The target is a bacterial cupin.

Target sequence: MKVITDELVRHVSGEARMSPRLRMNHNIHPSDESRCHRLLNAIEPDSYIRPHRHLDPEKDEAFIILSGRLGIIHFADDGSVAEVVERSRGNGNLAVDIPHGIYHTALSLESGTVFYEIKAGPYLPLRDEEKATWAPVDNESSVRPYLETLRSLFG

Starting minibinder: LRPPTAEEAAERFKKATLDPYMEEYGPLDKEAFAKFAEETFARVKASVPNSPDFIKLIEEWLKELQ

A model of the two together, with the target as the first chain:
Amino acid sequence: MKVITDELVRHVSGEARMSPRLRMNHNIHPSDESRCHRLLNAIEPDSYIRPHRHLDPEKDEAFIILSGRLGIIHFADDGSVAEVVERSRGNGNLAVDIPHGIYHTALSLESGTVFYEIKAGPYLPLRDEEKATWAPVDNESSVRPYLETLRSLFG
Amino acid sequence: LRPPTAEEAAERFKKATLDPYMEEYGPLDKEAFAKFAEETFARVKASVPNSPDFIKLIEEWLKELQ
Repeated sequence: MKVITDELVRHVSGEARMSPRLRMNHNIHPSDESRCHRLLNAIEPDSYIRPHRHLDPEKDEAFIILSGRLGIIHFADDGSVAEVVERSRGNGNLAVDIPHGIYHTALSLESGTVFYEIKAGPYLPLRDEEKATWAPVDNESSVRPYLETLRSLFG
Repeated sequence: LRPPTAEEAAERFKKATLDPYMEEYGPLDKEAFAKFAEETFARVKASVPNSPDFIKLIEEWLKELQ
């Protein structure tokens, strides 16, 4: 039995703040080949996760807030915003279930945000058809204004 | 789990900057990489403060890339 402690949450968050992507995974599952992935995901406000979808019917995801404030966005296929939800312990919105096939992203609304992620394995990199063509590719100059637009949906 | 030293954190940062750059853009263009690394660190430096020794080590590395 592995216990997720406040110390572990703070440690992964500290590593995220020193990471070039400003986020850090900590895997609880033993390998990428595991059939049930469980991981901590620490994410800082300036970290950009390109909107994407998972086309495999087995690849539903669950995100559970552990610390801070997490914004989750569901996009329509054309890139328009279909739904936004905030996960924070303070607002009583603790978790989200993200079905396969929908475009989504997550962003940090405050430093020190950490969530628990559960998904089917094995790990496979995103295919091109799973990446949102209407959203900036990582490291493009348009990422910063796009991220600011997404963040503004939460307050 | 112990916190990394400033040297360990700096080495991890350099590797985590270079490796994805090489995967995305292919052969290393030194001038483009130097600009990419500088912009990347500007975002990290603006987040919750790291140790002064870590910041110094990365700033020295960025100067070497110029």

Every structure and every change in binding described here is a computed prediction, not a measurement.

Q: The starting design is our first reference, the design to beat. What happens when binder Phe13 goes to Thr and Asn50 to Val? Phe13, on helix 1, rests against target Ser19 and Pro20, while Asn50, in a loop, has no lasting contact.

A: Predicted binding is sharply reduced, and both substitutions are dropped. The variant cannot be placed reliably on the target, so we can only suspect that the aromatic ring is missed.

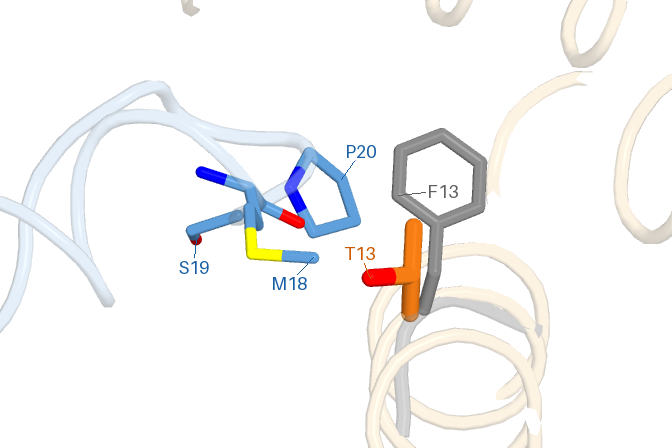
Phe13 (gray) to Thr (orange), overlaid on the reference pose, with target Met18, Ser19 and Pro20 in blue. Dashes in these pictures mark polar contacts in a single prediction; some don't hold up in repeat predictions, and the text doesn't count them.

Q: Binder Ser47, on helix 2, only grazes target Arg17 and Leu22. What does Ser47 to His do?

A: It is predicted to boost binding greatly, giving a new reference. His47 lies against target Arg17, Leu22 and Asp46 and hydrogen bonds to Glu44 and Asp46. The larger polar side chain probably reaches acidic partners that serine cannot.

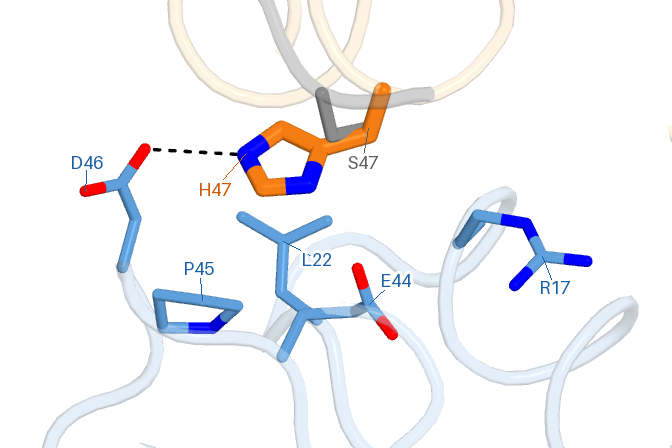
Ser47 to His, with target Arg17, Leu22, Glu44 and Asp46.

Q: On helix 1, binder Ala16 touches target Pro20, while the binder's own Pro20 has no steady partner. How do Ala16 to Glu and Pro20 to Trp fare?

A: Predicted affinity is higher, and both join the reference. Glu16 still meets target Pro20, and Trp20 spreads over target Pro20, Arg21, Asp138 and Asn139. Binder Glu23 gains a salt bridge to target Arg21, though binder Glu24 nears the like-charged target Asp138 and binder His47 loses its bond to target Glu44. The broad indole plausibly helps, but this round cannot separate the substitutions.

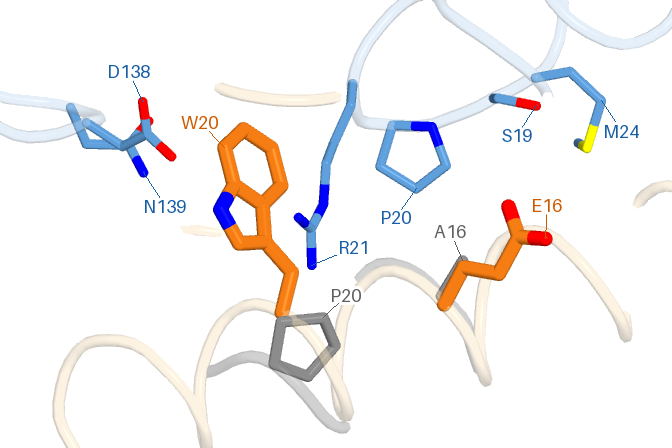
Ala16 to Glu and Pro20 to Trp, with target Pro20, Arg21, Asp138 and Asn139.

Q: In the binder's loops, Leu1 contacts target Glu7, Leu8 and His11, and Val48 contacts target Met18. What about Leu1 to Met with Val48 to Thr?

A: Predicted binding is about the same, so the reference stands. Met1 keeps target Leu8 and His11 and bonds to Glu7 through its own backbone, while Thr48 meets target Arg17 and Met18. Similar sizes seem to do similar work.

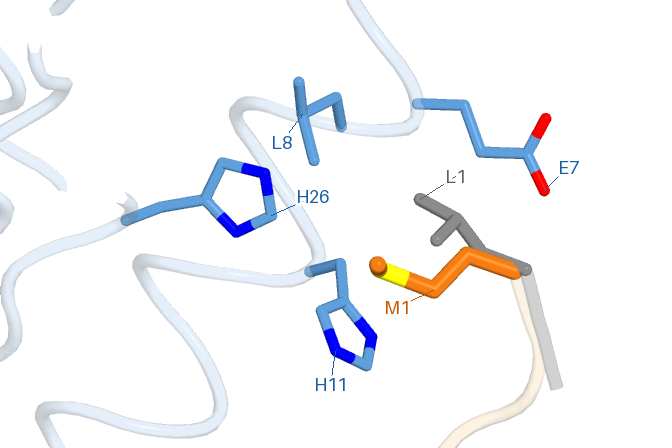
Leu1 to Met, with target Glu7, Leu8 and His11.

Q: Binder Glu23, on helix 1, forms a salt bridge with target Arg21. Does Glu23 to Asp matter?

A: Predicted affinity is essentially unchanged, and Glu23 stays. The shorter aspartate hardly reaches target Arg21, suggesting that this bridge contributes little.

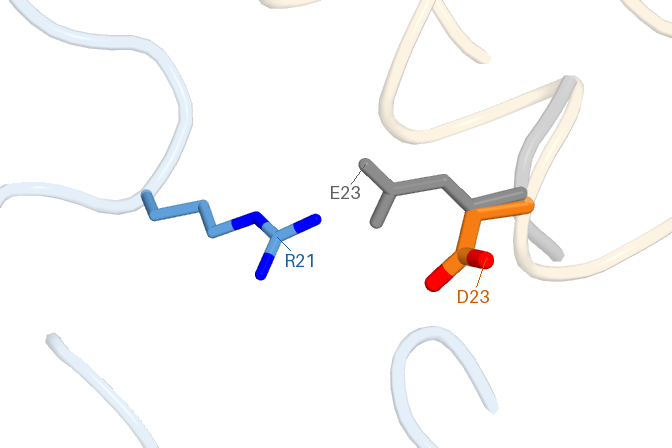
Glu23 to Asp, beside target Arg21.

Q: Binder Arg43, on helix 2, hydrogen bonds to target Asn139 near the positive Arg144. Binder Phe54, on helix 3, leans on target Met18. What follows from Arg43 to Ala and Phe54 to Leu?

A: The pair is computed to be strongly unfavorable and is discarded. Ala43 has no stable contact, Leu54 only skims target Met18, and binder Ala9 and Val44 lose that methionine too. Looser hydrophobic packing there is a likely cost.

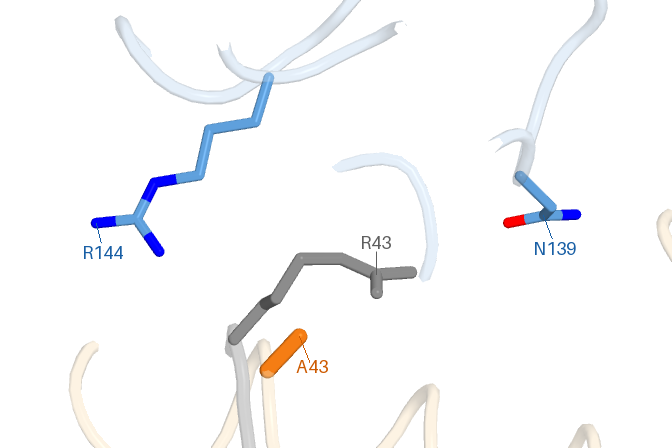
Arg43 to Ala, with target Asn139 and Arg144.

Q: Binder Phe36 and Arg43, both on helix 2, contact target Asn139. What do you expect from Phe36 to Leu and Arg43 to Asp?

A: This variant is predicted to bind much more weakly, and the reference holds. Yet Leu36 still touches target Asn139, and Asp43 turns repulsion from target Arg144 into a salt bridge. The contacts offer no clear explanation.

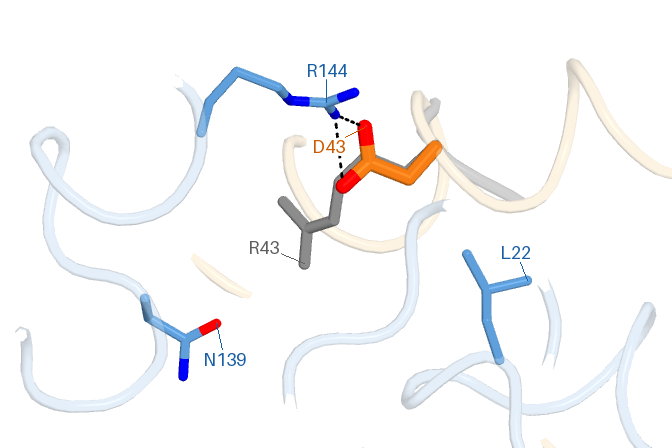
Arg43 to Asp, with target Leu22, Asn139 and Arg144.

Q: On helix 1, binder Arg12 pairs with target Glu15, and binder Glu24 sits near target Asp138. How do Arg12 to Met and Glu24 to Lys turn out?

A: Predicted affinity is far lower, so neither is kept. Met12 touches target Glu15 and Lys24 touches target Asp138, but neither forms a salt bridge. Losing the arginine's charge pairing may outweigh any relief from repulsion.

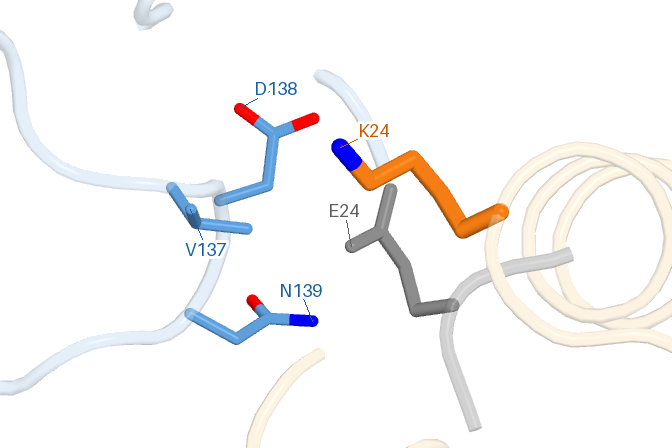
Glu24 to Lys, with target Val137, Asp138 and Asn139.

Q: Binder Leu1 lies along target Glu7, Leu8 and His11, and binder Arg12 bridges to target Glu15. What if this round takes Leu1 to Tyr and Arg12 to Phe?

A: The substitutions are predicted to diminish binding and are set aside. Tyr1 trades target Glu7 for a hydrogen bond to His26, while Phe12 moves to target Ser19 and Met24. The new contacts may not repay the missing salt bridge.

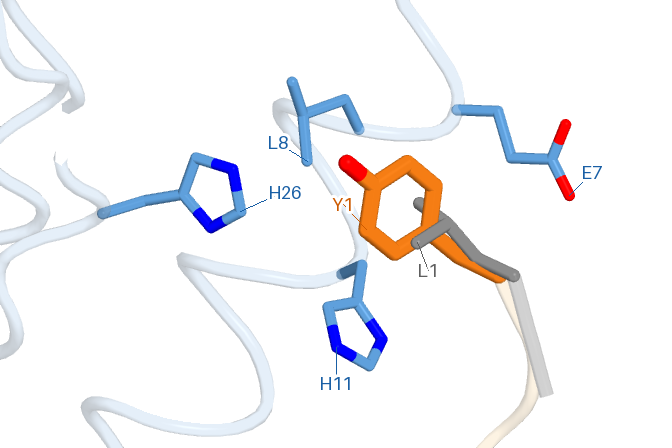
Leu1 to Tyr, with target Leu8, His11 and His26.

Q: What does Arg43 to Leu do alone, given this binder arginine's hydrogen bond to target Asn139 and closeness to target Arg144?

A: It is computed to be roughly neutral, and the reference keeps Arg43. Leu43 settles against target Leu22 instead. Either the hydrogen bond is worth little, or new packing and less repulsion offset its loss.

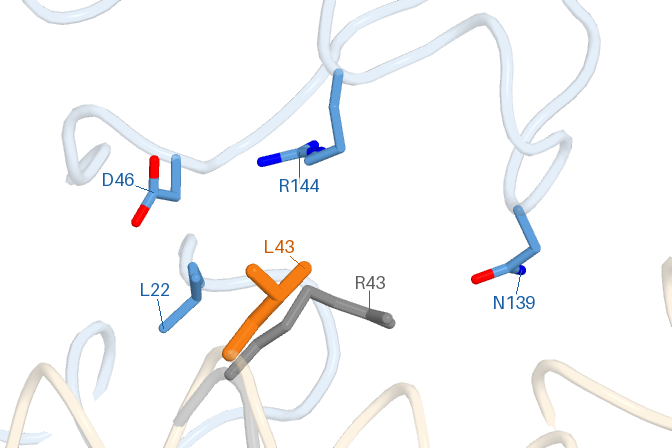
Arg43 to Leu, with target Leu22, Asn139 and Arg144.

Q: Binder Phe36 rests on target Asn139, and binder Phe54 on target Met18. What comes of Phe36 to Leu and Phe54 to His?

A: Predicted binding is greatly reduced, and both phenylalanines stay. Leu36 keeps its partner, but His54 scarcely meets target Met18, which gains binder Pro4 and loses binder Ala9. A polar ring may suit methionine poorly, although Leu36 also appears in an earlier large drop and could share the blame.

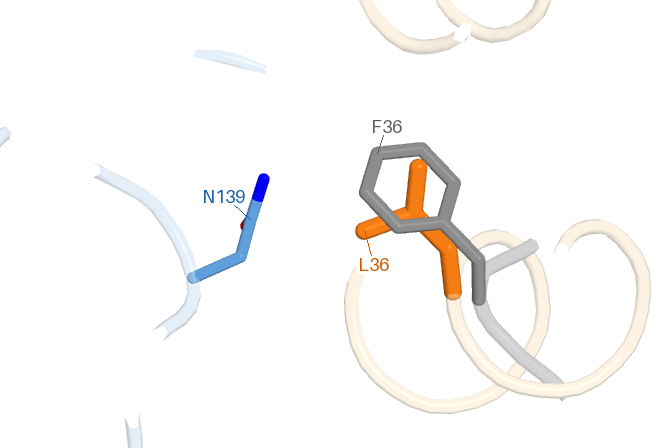
Phe36 to Leu, beside target Asn139.

Q: Binder Phe13 covers target Ser19 and Pro20, and binder Glu16 also touches that proline. How about Phe13 to Trp and Glu16 to Gly?

A: Together they are computed to be highly unfavorable, leaving the reference in place. Trp13 keeps the same partners, but Gly16 nearly loses the proline, and binder Val44 leaves target Met18. Glycine may destabilize helix 1, or the larger ring may fit awkwardly.

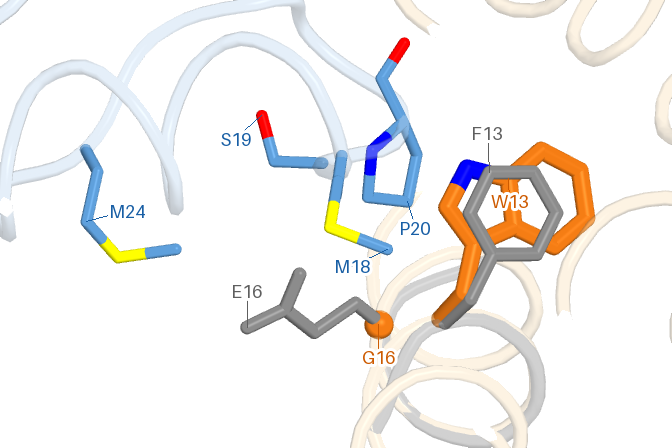
Phe13 to Trp and Glu16 to Gly, with target Met18, Ser19 and Pro20.

Q: And Phe13 to Ser with Arg43 to Lys, replacing the binder's ring on target Ser19 and Pro20 and its hydrogen bond donor to target Asn139?

A: Predicted affinity is lower, and neither carries forward. Ser13 hydrogen bonds to the backbone of target Met18, while Lys43 merely brushes target Leu22. A small polar group probably cannot replace the ring's packing.

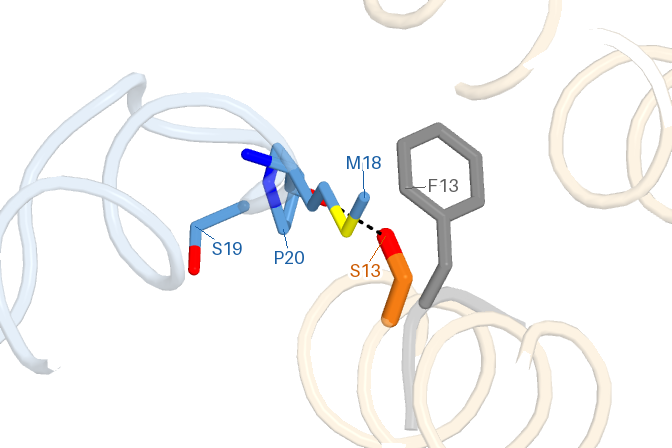
Phe13 to Ser, with target Met18, Ser19 and Pro20.

Q: Binder Trp20 contacts target Pro20, Arg21, Asp138 and Asn139. What is the effect of Trp20 to Gln?

A: The design is predicted to bind far more weakly, so Trp20 remains. Gln20 retains only target Arg21. This substitution stands alone, making it good evidence that the indole's broad surface matters.

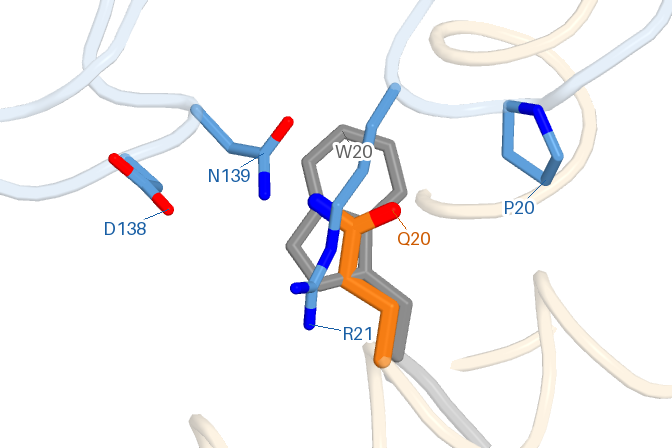
Trp20 to Gln, with target Pro20, Arg21, Asp138 and Asn139.

Q: In the loop after helix 2, binder Val48 touches target Met18, and binder Asn50 has no regular partner. Where do Val48 to Ser and Asn50 to Leu lead?

A: Predicted binding is improved, and this becomes the reference. Ser48 only grazes target Arg17, and Leu50 lightly touches target Arg17 and Met18. Elsewhere, binder Pro4 meets target Met18, and binder Glu16 and His47 hydrogen bond to target Ser19 and Glu44 respectively. Binder Val44 leaves target Met18, and His47 leaves target Arg17. The direct contacts explain little, so the benefit may come from a shift in how the binder sits.

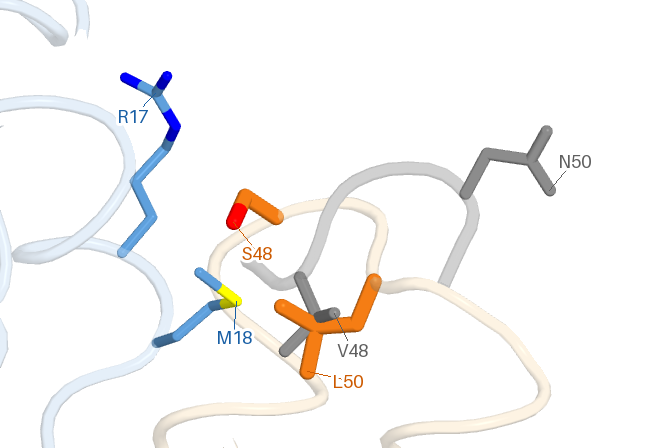
Val48 to Ser and Asn50 to Leu, with the old binder overlaid on the new pose, beside target Arg17 and Met18.

Q: Binder loop residue Pro3 skims target His11, as binder Leu50 does target Arg17 and Met18. What happens with Pro3 to Val and Leu50 to Val?

A: They are predicted to diminish binding and are not adopted. Val3 has no steady contact, and Val50 just brushes target Met18. Binder Ser48 gains a bond to the backbone of target Arg17, but binder Pro4 and Phe54 lose target Met18. The replaced residues may help position their neighbors.

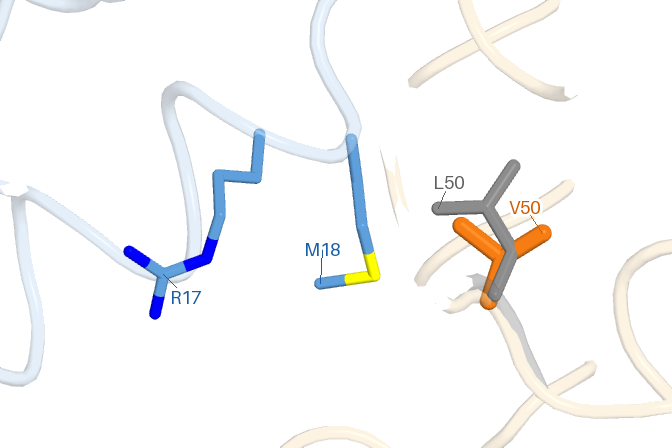
Leu50 to Val, with target Arg17 and Met18.

Q: Binder Glu16 hydrogen bonds to target Ser19 and touches Pro20, while binder Arg43 bonds to target Asn139. How do Glu16 to Tyr and Arg43 to Gln compare?

A: The combination is computed to be unfavorable, and the reference stands. Tyr16 lies on target Pro20 and Met24, and Gln43 hardly reaches target Asn139. The lost hydrogen bonds may contribute, as may binder Phe54 slipping off target Met18.

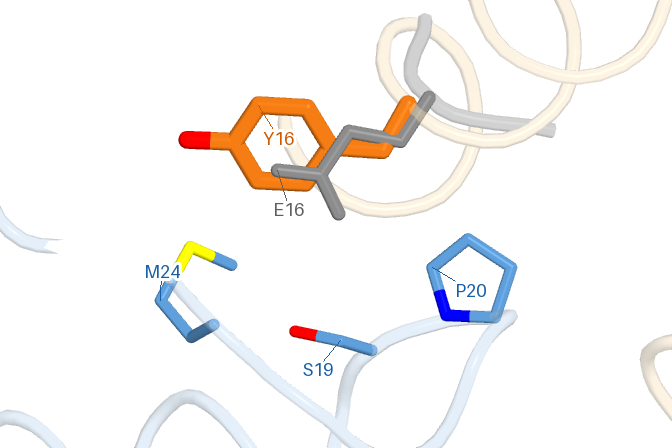
Glu16 to Tyr, with target Ser19, Pro20 and Met24.

Q: Binder His47 sits against target Leu22, Glu44, Pro45 and Asp46, hydrogen bonding to both acids. What does His47 to Asn do?

A: Predicted binding is practically unchanged, and His47 stays. Asn47 touches target Leu22 and bonds to target Glu44 and the backbone of Asp46. An amide apparently serves this polar patch about as well as an imidazole.

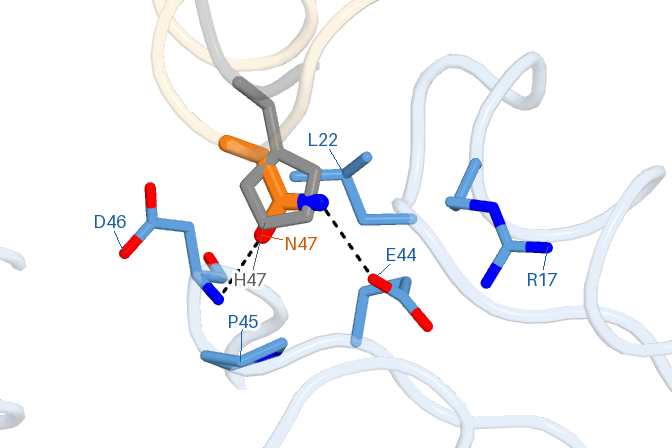
His47 to Asn, with target Leu22, Glu44, Pro45 and Asp46.

Q: Binder Leu1 contacts target Glu7, Leu8 and His11, and binder Arg43 bonds to target Asn139. What of Leu1 to Ala and Arg43 to Tyr?

A: Predicted affinity is lower, and both are dropped. Ala1 keeps target His11 and bonds to Glu7 through its own backbone, while Tyr43 moves to target Leu22 and bonds to the backbone of Asp46. Binder Trp20 loses target Asn139, binder Glu23 trades target Arg21 for Tyr123 and Pro125, and binder Glu24 pairs with target Lys131. Thinner packing at the binder's tip or a displaced helix 1 could be responsible.

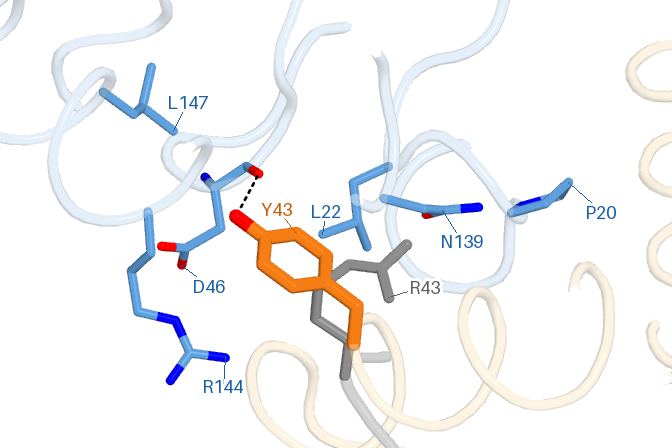
Arg43 to Tyr, with target Leu22, Asp46, Asn139 and Arg144.

The best design carries Ala16 to Glu, Pro20 to Trp, Ser47 to His, Val48 to Ser and Asn50 to Leu. It is predicted to bind far more tightly than the start, with a confidently modelled interface.

Final sequence: LRPPTAEEAAERFKKETLDWYMEEYGPLDKEAFAKFAEETFARVKAHSPLSPDFIKLIEEWLKELQ

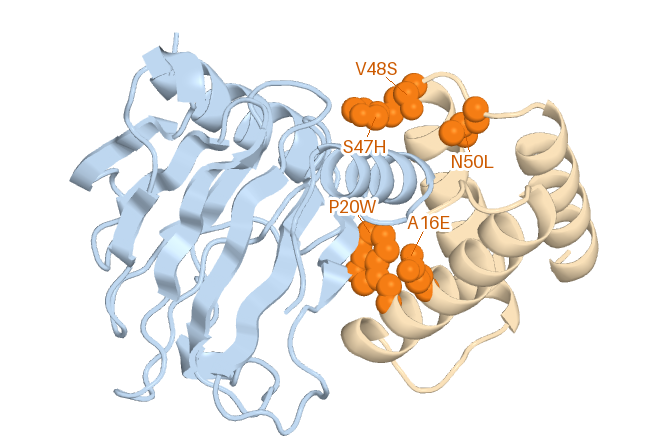
The final complex, with the target pale blue, the binder pale orange and the side chains that differ from the start as orange spheres.

So what does this target want? The predictions most clearly favor a broad aromatic at binder position 20, where tryptophan spans target Pro20, Arg21, Asp138 and Asn139, and a hydrogen-bonding side chain at position 47, histidine or asparagine, that reaches target Glu44 and Asp46.

Paired substitutions give less certain support to binder Phe13 and Glu16 over target Ser19 and Pro20, binder Arg12 opposite target Glu15, binder Phe36 against target Asn139, and binder Phe54 on target Met18. In the binder's loops, the predictions favor Ser48 with Leu50 and accept leucine or methionine at position 1. Binder position 23 tolerates aspartate, and position 43 tolerates leucine.

The predictions argue against replacing the binder's interface aromatics with smaller or polar residues, removing the charge of Arg12, or loosening the packing around target Met18. A new salt bridge or hydrogen bond is no guarantee, since several variants gain one and are still predicted to bind more weakly.